The target was the transcriptional regulator MraZ from Chloroflexota.

Target sequence: MFLGEYYHSIDSKGRVTVPSAYRDKFQKGCVLSRGWERYLIIYSTNTFLKMANRSQELSPTVPEHRVLQRVMFASAREGQLDKLGRVNIPAFLRAYAGLDKDVVLAGVGGWIEVWNKEDWEMQLHTVNDSEANAERFAALNLAISPDISDAFAEDI

Starting minibinder sequence: SLKEFVDNFLKSHYQQAKAESKSLSPEYKKKAKPLLKEAEKLLKKYEEAEDEDEDFDDEIAEKIREILEEIFETLGLLWDVIEAHQEEEKKKQ

In silico complex, binder last:
């Protein structure tokens, strides 16, 4: 389970420090890939292979399935933590996500996301919009408890 | 490993497209044939590029990404040919 938000920087060699809270999950390696928007995802290798096995069950006769498989596999690269808990981010992935110096590593349960800091701060405006969140959760049938919606409203 | 998984996935995808192309009319087989040859060439190129990747290297990573993009593009074009044949057959009915 990956949780929390960690503010870090990318060094001159394209390495980012992985928060110590996450390092045990990456001892057997990780996979870096494009996210669905302008961010990167870092999976544990095991989690990535589980998702990859699920996606290969999708028929290649459906164009949308091919797009998903292309996005998932064409940019995916194995990574390893160094002795200082850093991982190299390939240059093409840094360019994709607009990663420069200041980044945010955000745990989202199953994996971590790597964001340009400014882009992340724009996402915080979206996340903190209690009215939009209530509508989103209702549309996804995740509004099991009204307390979740009230909690978001109070945080504004 | 990730590279073994990806290699096996791409080969399986190619074999599915190849199998579907066997039932194409001669006109559509003529369109599919160069795409099948290109995909097979690219799959070999991918395997060779992954064998060169001993350590992290941005140039090799970019090369592999480009080859993978070409494979997906070529297979997509091949499926477009197969779909066009299926659409034409529906119109005859």
């Amino acid at each position: 389970m990956f949780l929390g938000e960690y503010y870090h920087s990318i060094d001159s060699k394209g390495r980012v420090t992985v928060p110590s809270a996450y390092r045990d999950k990456f001892q057997k390696g990780c996979v870096l890939s494009r996210g669905w928007e302008r961010y990167l995802i870092i999976y544990s290798t095991n989690t990535f292979l589980k998702m990859a096995n699920r996606s290969q069950e999708l028929s290649p006769t459906v164009p949308e399935h091919r797009v998903l498989q292309r996005v998932m596999f064409a940019s995916a690269r194995e990574g390893q933590l160094d002795k200082l808990g850093r991982v190299n981010i390939p240059a093409f992935l840094r360019a994709y996500a607009g990663l420069d110096k200041d980044v945010v590593l955000a745990g989202v349960g199953g994996w971590i996301e790597v964001w340009n800091k400014e882009d992340w701060e724009m996402q915080l405006h979206t996340v903190n919009d209690s009215e939009a969140n209530a509508e989103r959760f209702a549309a996804l049938n995740l509004a099991i408890s009204p307390d979740i919606s009230d909690a978001f409203a109070e945080d504004i | 490993s990730l590279k073994e998984f990806v290699d096996n996935f791409l080969k399986s995808h190619y074999q599915q497209a190849k199998a579907e192309s066997k039932s194409l009319s001669p006109e559509y087989k003529k369109k599919a044939k160069p795409l099948l040859k290109e995909a097979e060439k690219l799959l070999k190129k991918y395997e060779e590029a992954e064998d060169e990747d001993e350590d992290f290297d941005d140039e090799i990573a970019e090369k592999i990404r480009e080859i993978l993009e070409e494979i997906f593009e070529t297979l997509g074009l091949l499926w477009d040919v197969i779909e066009a044949h299926q659409e034409e057959e529906k119109k005859k009915q």

All structures and binding effects here were predicted from computer models, and none was measured.

The first candidate changed the binder's phenylalanine 9 to tryptophan, alanine 61 to glutamate and isoleucine 64 to alanine, and was predicted to be a far poorer binder than its parent, the starting design. These positions had rested against the target's Gln56, Gln69 and Phe73, its Phe92, and its Arg77, respectively. No reliable complex emerged to show which edit was responsible.

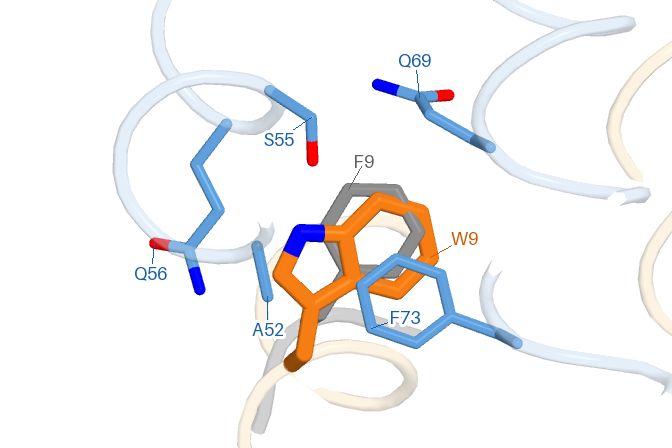
Phenylalanine 9 to tryptophan near target Gln56, Gln69 and Phe73, with the old side chain gray, the new one orange and target residues blue. Only one of the repeated predictions is pictured each time, with dashes for its possible hydrogen bonds; the text goes by what most predictions agree on, which may be fewer bonds.

Next came glutamate 62 to leucine and leucine 68 to lysine, both in helix 3, which appeared to enhance modeled binding. Leu62 settled against target Phe92, which the glutamate had only grazed. Lys68 kept the contact with target Ala74 and added hydrogen bonds to the backbone of Phe73, Ala74 and Ala76, as an amine can and leucine's hydrocarbon cannot. Either edit may have helped, and this candidate became the parent.

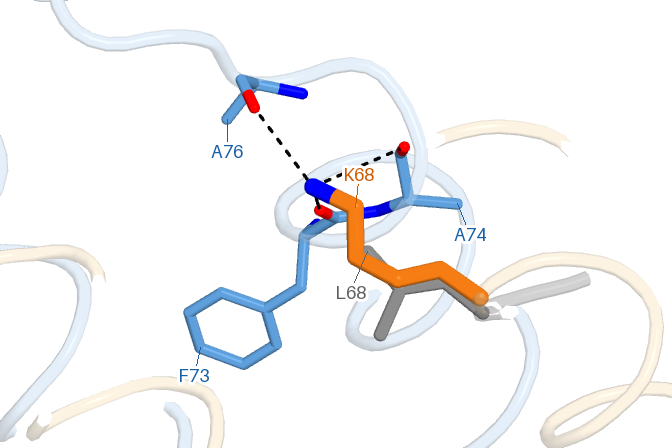
Leucine 68 to lysine beside target Phe73, Ala74 and Ala76.

With leucine 2 to phenylalanine, phenylalanine 5 to leucine, leucine 62 to isoleucine and glutamate 83 to tyrosine, predicted binding deteriorated. Positions 2 and 62 kept their partners, but Leu5 lost the target's Asn53, Gln56 and Phe73, and Tyr83 gave up a salt bridge to its Arg66. The shorter reach at position 5 was one plausible cause.

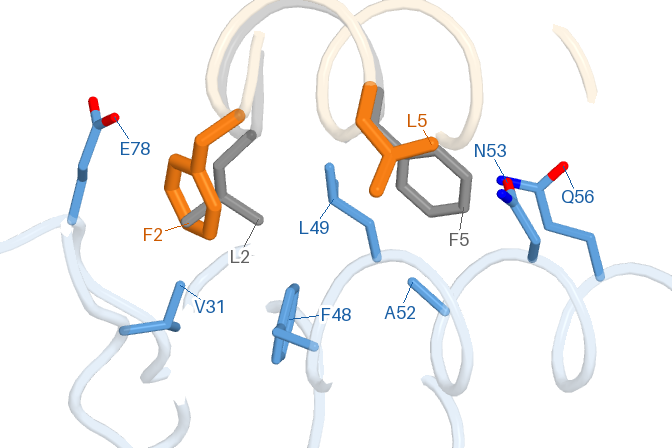
Leucine 2 to phenylalanine and phenylalanine 5 to leucine among target Val31, Phe48, Leu49 and Ala52.

Changing aspartate 58 to alanine, leucine 62 to phenylalanine, lysine 68 to glutamate and glutamate 69 to valine sharply reduced predicted affinity. The model could not place this binder with confidence. The edits removed side chains that had bonded to the target's backbone and to its Arg70, and a carboxylate at 68 would be expected to repel backbone oxygens.

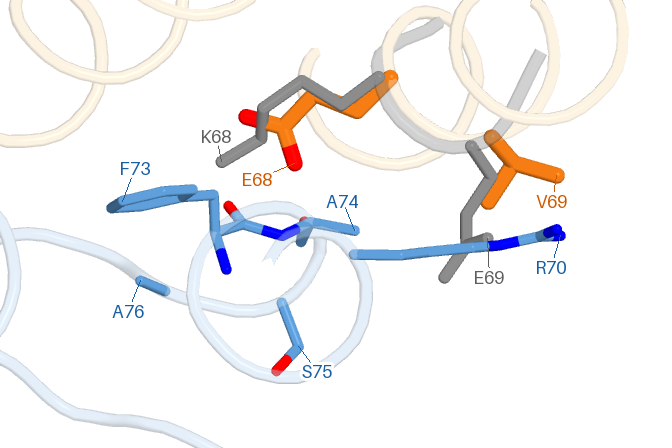
Lysine 68 to glutamate and glutamate 69 to valine, laid onto the parent's pose near target Arg70, Phe73, Ala74 and Ala76.

By the model's reckoning, phenylalanine 56 to aspartate, alanine 61 to phenylalanine, arginine 65 to glutamine and glutamate 83 to asparagine made a much weaker binder. Phe61 and Gln65 both lay against target Phe92, and Asn83 traded a salt bridge for a bond to the backbone of target Thr61. However, the binder's loop lost its ring against target Asn88 and Pro90, and its Asp53 parted from target Arg77, perhaps outweighing the new contacts.

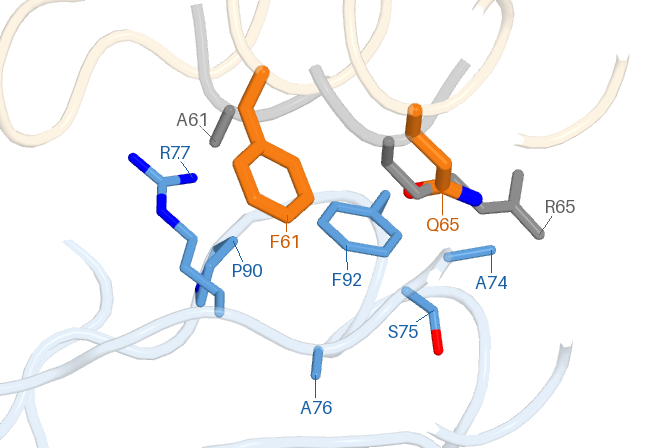
Alanine 61 to phenylalanine and arginine 65 to glutamine near target Ser75, Arg77 and Phe92.

Serine 1 to glycine with histidine 13 to arginine was predicted to leave binding about unchanged. Position 1 stayed at the fringe. Arg13, in helix 1, remained against target Pro60 and bonded to the backbone of Gln56 and Leu58, but left Arg66, while the binder's Gln16 slipped off Pro60. Gains and losses may have canceled.

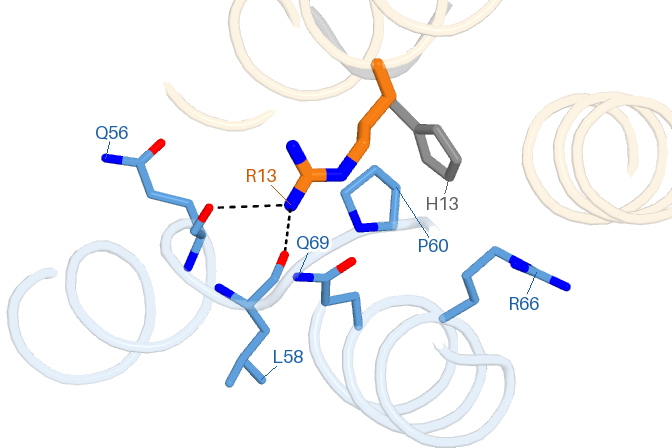
Histidine 13 to arginine near target Gln56, Leu58, Pro60 and Arg66.

Pairing lysine 3 to arginine with histidine 13 to arginine likewise appeared to leave modeled binding unaffected. Either side chain at 3 only brushed target Glu78, and Arg13 made the same exchange as before. Extra hydrogen bonds evidently did not guarantee a better prediction.

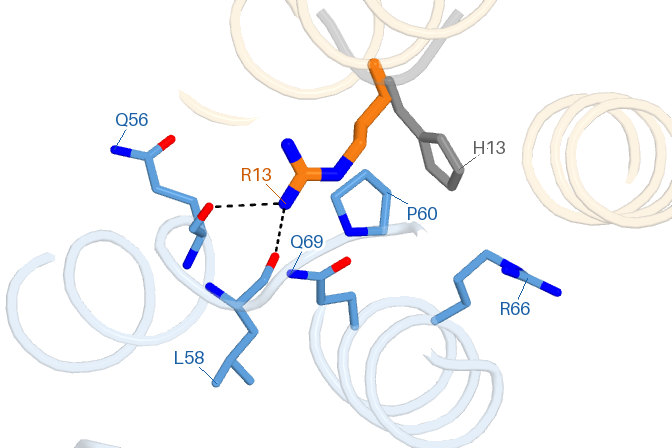
Histidine 13 to arginine with target Gln56, Leu58 and Pro60.

For leucine 2 to isoleucine, glutamate 73 to leucine and glutamate 83 to aspartate, predicted binding fell below the parent's. The branched Ile2 gained the target's Thr45 and Leu49 but lost its Arg77. Leu73 lost a marginal contact with target Arg70, and the shorter Asp83 no longer reached target Arg66. No single cause stood out.

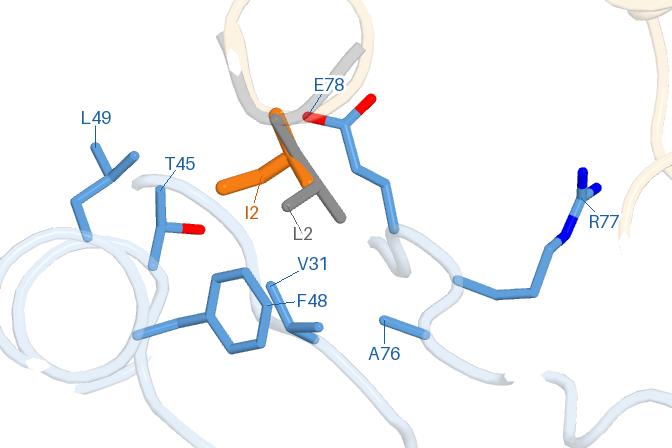
Leucine 2 to isoleucine among target Val31, Thr45, Phe48, Leu49 and Glu78.

Phenylalanine 9 to tyrosine, aspartate 53 to serine and leucine 62 to arginine greatly lowered computed affinity. Tyr9 kept the ring's contacts and added a hydrogen bond to target Gln69. But Ser53 could not form a salt bridge with target Arg77, and Arg62 scarcely met target Phe92. Those losses seemed the likelier explanation.

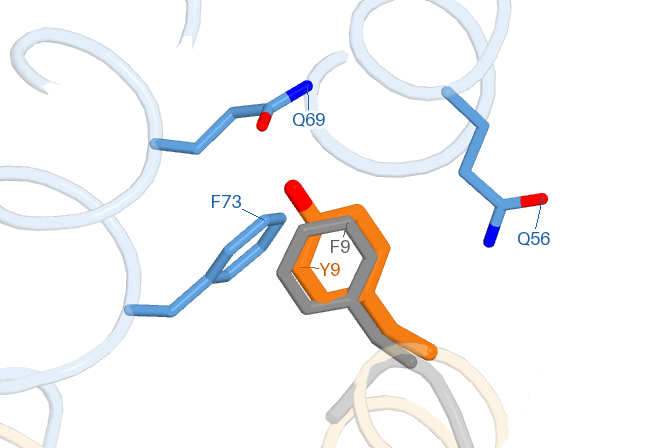
Phenylalanine 9 to tyrosine beside target Gln56, Gln69 and Phe73.

The candidate with aspartate 53 to serine, aspartate 58 to glutamate, phenylalanine 72 to histidine and glutamate 73 to aspartate was modeled as far weaker than the parent. Its placement was too uncertain to interpret. It lacked both the charge that had paired with target Arg77 and the nonpolar ring that had covered target Gln69, Arg70, Phe73 and Ala74.

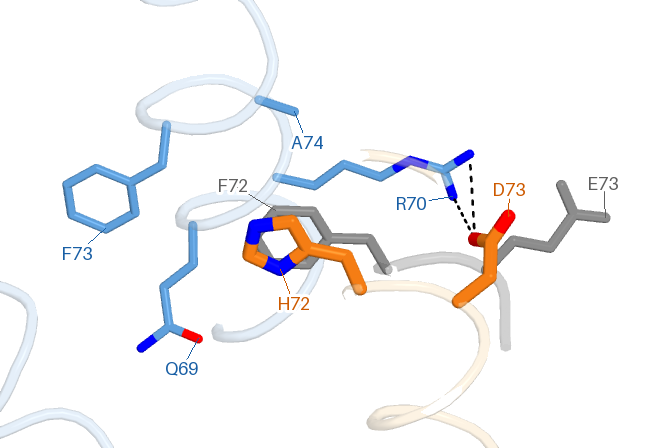
Phenylalanine 72 to histidine and glutamate 73 to aspartate near target Gln69, Arg70, Phe73 and Ala74.

Histidine 13 to arginine, alanine 61 to asparagine and arginine 65 to histidine were predicted to give a better binder. Where alanine had simply touched target Arg77, Asn61 hydrogen-bonded to it and met Pro90 and Phe92. His65 kept target Phe92, added Ser75 and bonded to the backbone of Ala74, while the binder's Glu69 regained a salt bridge to target Arg34. Arg13 repeated the bonds that had brought no clear gain, so the helix 3 pair probably mattered more. This became the parent.

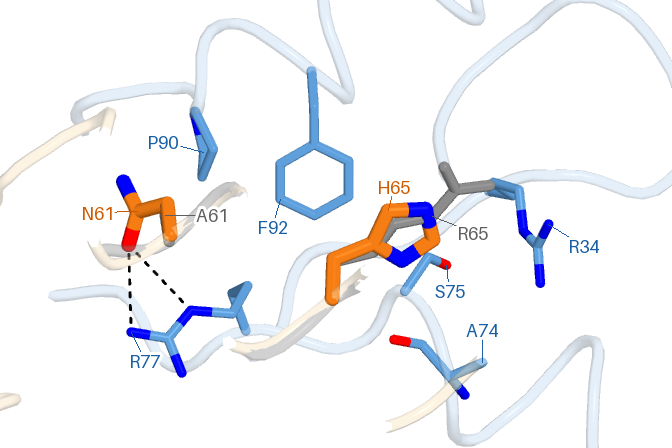
Arginine 65 to histidine and alanine 61 to asparagine near target Ala74, Ser75, Arg77, Pro90 and Phe92.

Phenylalanine 56 to leucine, phenylalanine 72 to tyrosine and glutamate 83 to aspartate appeared to impair modeled binding severely. Leu56 kept target Asn88 but lost Ile89 and Pro90, Tyr72 lost target Gln69, and Asp83 lost already faint contacts. The shape of one or both phenylalanines may have been important.

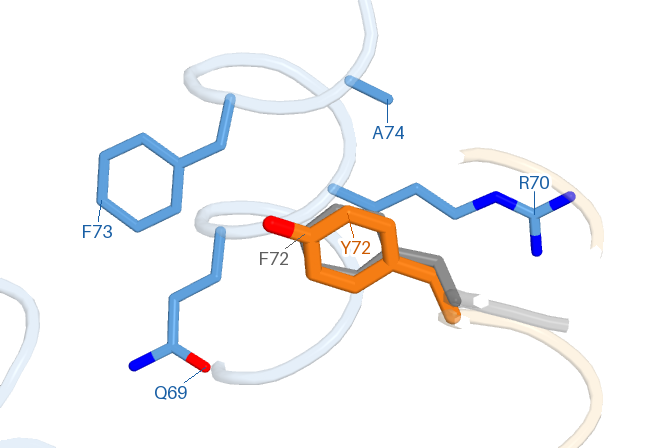
Phenylalanine 72 to tyrosine beside target Gln69, Arg70, Phe73 and Ala74.

With leucine 2 to tyrosine, glutamate 69 to asparagine and phenylalanine 72 to methionine, predicted binding declined. Tyr2 exchanged a backbone bond with target Glu78 for one with Ala76. Neutral Asn69 surrendered salt bridges to target Arg34 and Arg70, and Met72 lost target Phe73 and Ala74. The binder's Lys68 and Glu73 also lost bonds, suggesting that helix 3 had loosened.

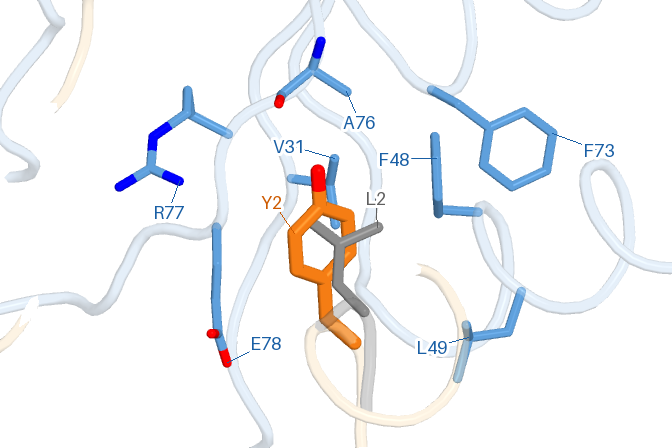
Leucine 2 to tyrosine near target Val31, Phe48, Ala76 and Glu78.

Tryptophan 79 to phenylalanine with glutamate 83 to proline had little effect on predicted affinity. The smaller ring still covered target Pro60, Thr61 and Arg66, so it apparently sufficed. Pro83 rested on target Thr61, which the glutamate had only skimmed. The parent was retained.

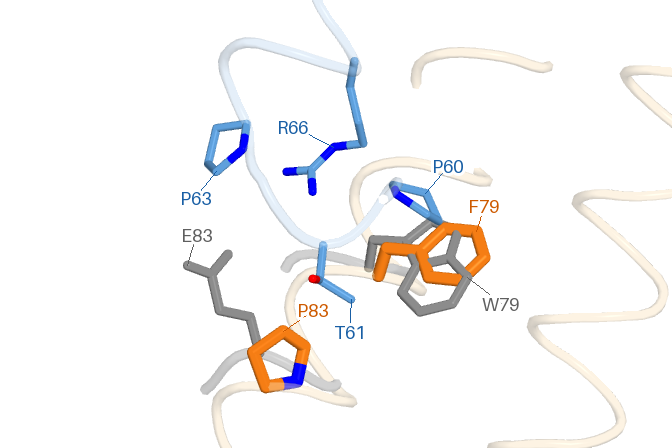
Tryptophan 79 to phenylalanine and glutamate 83 to proline near target Pro60, Thr61 and Arg66.

In the model, phenylalanine 5 to methionine with arginine 13 to histidine bound about as well as the parent, which it did not replace. Met5 lost target Asn53 and Gln56 but gained Phe48 and, unlike the earlier leucine, still reached Phe73. His13 gave up the backbone bonds and recovered target Arg66, again suggesting that either residue served at 13.

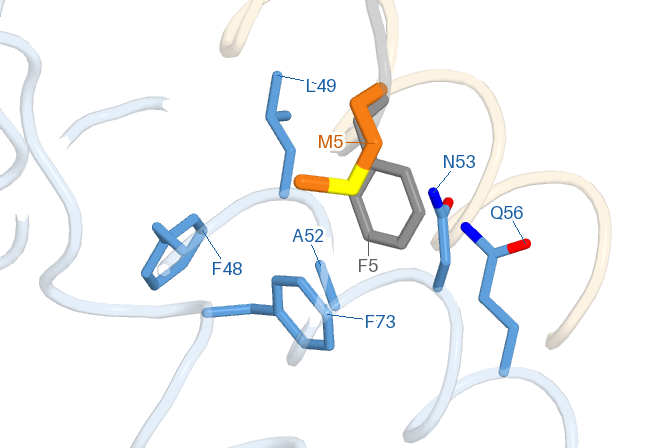
Phenylalanine 5 to methionine among target Phe48, Leu49, Ala52 and Phe73.

Serine 1 to glycine, valine 6 to leucine, leucine 24 to methionine and glutamate 83 to valine were predicted to strengthen binding. The longer Leu6 reached target Phe73, which valine had not, and Val83 nestled against target Thr61. Gly1 remained peripheral, and position 24 stayed off the interface. The added nonpolar contact offered a plausible reason, and all these edits passed into the new parent.

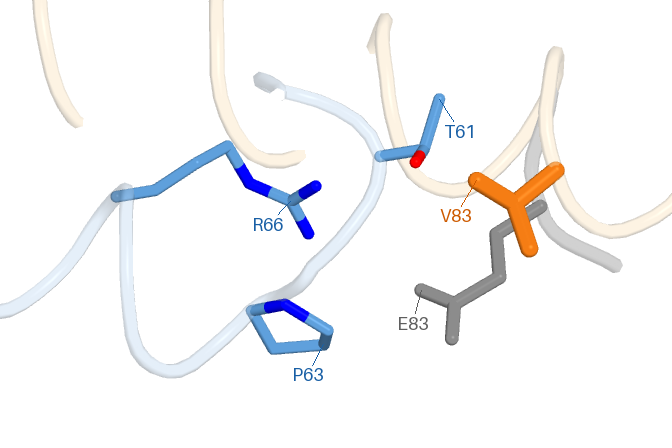
Glutamate 83 to valine near target Thr61, Pro63 and Arg66.

Phenylalanine 5 to tryptophan, glutamate 73 to lysine and glycine 76 to arginine appeared to weaken modeled binding. Trp5 kept the ring's partners and added a hydrogen bond to target Asn53. Lys73, however, lost the salt bridge to target Arg70, and Arg76 only grazed target Arg66. Positive charges near these arginines may have been unfavorable.

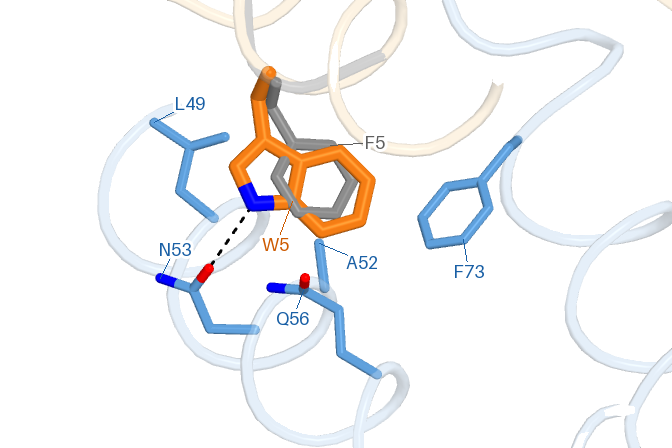
Phenylalanine 5 to tryptophan beside target Leu49, Ala52, Asn53, Gln56 and Phe73.

The best design was therefore the last parent, carrying Gly1, Leu6, Arg13, Met24, Asn61, Leu62, His65, Lys68 and Val83. It had a confidently modeled interface and was predicted to bind far better than the start.

Final sequence: GLKEFLDNFLKSRYQQAKAESKSMSPEYKKKAKPLLKEAEKLLKKYEEAEDEDEDFDDEINLKIHEIKEEIFETLGLLWDVIVAHQEEEKKKQ

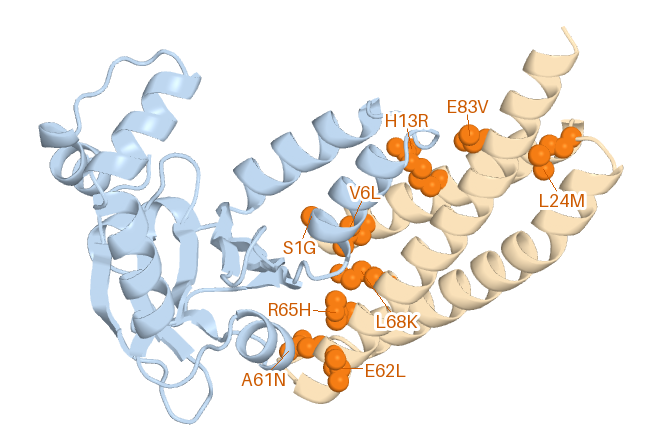
The final complex, with the target pale blue, the binder pale orange and side chains that differ from the start as orange spheres.

Because edits always came in groups, the lessons for single positions remained inferences. The predictions favored nonpolar cover from binder Leu2 over target Val31 and Phe48, and from binder positions 5, 6, 9 and 72 around target Phe73, with phenylalanine at 9 and 72 and phenylalanine or methionine at 5. They also favored binder Phe56 against target Pro90, Leu62 against target Phe92, an aromatic ring at 79 over target Pro60, and valine at 83 against target Thr61.

Among polar residues, they favored binder Lys68 and His65 donating hydrogen bonds to the target backbone around Ala74, Asn61 bonding to target Arg77, and Asp58 at the backbone of target Ala91. The target's Arg77, Arg34, Arg70 and Arg66 were met by binder acids at 53, 69, 73 and 80. On this evidence, the changes to avoid were removing those acids, placing positive charge near target Arg66 and Arg70, replacing binder Phe56 or Phe72, and giving up established contacts for an extra hydrogen bond.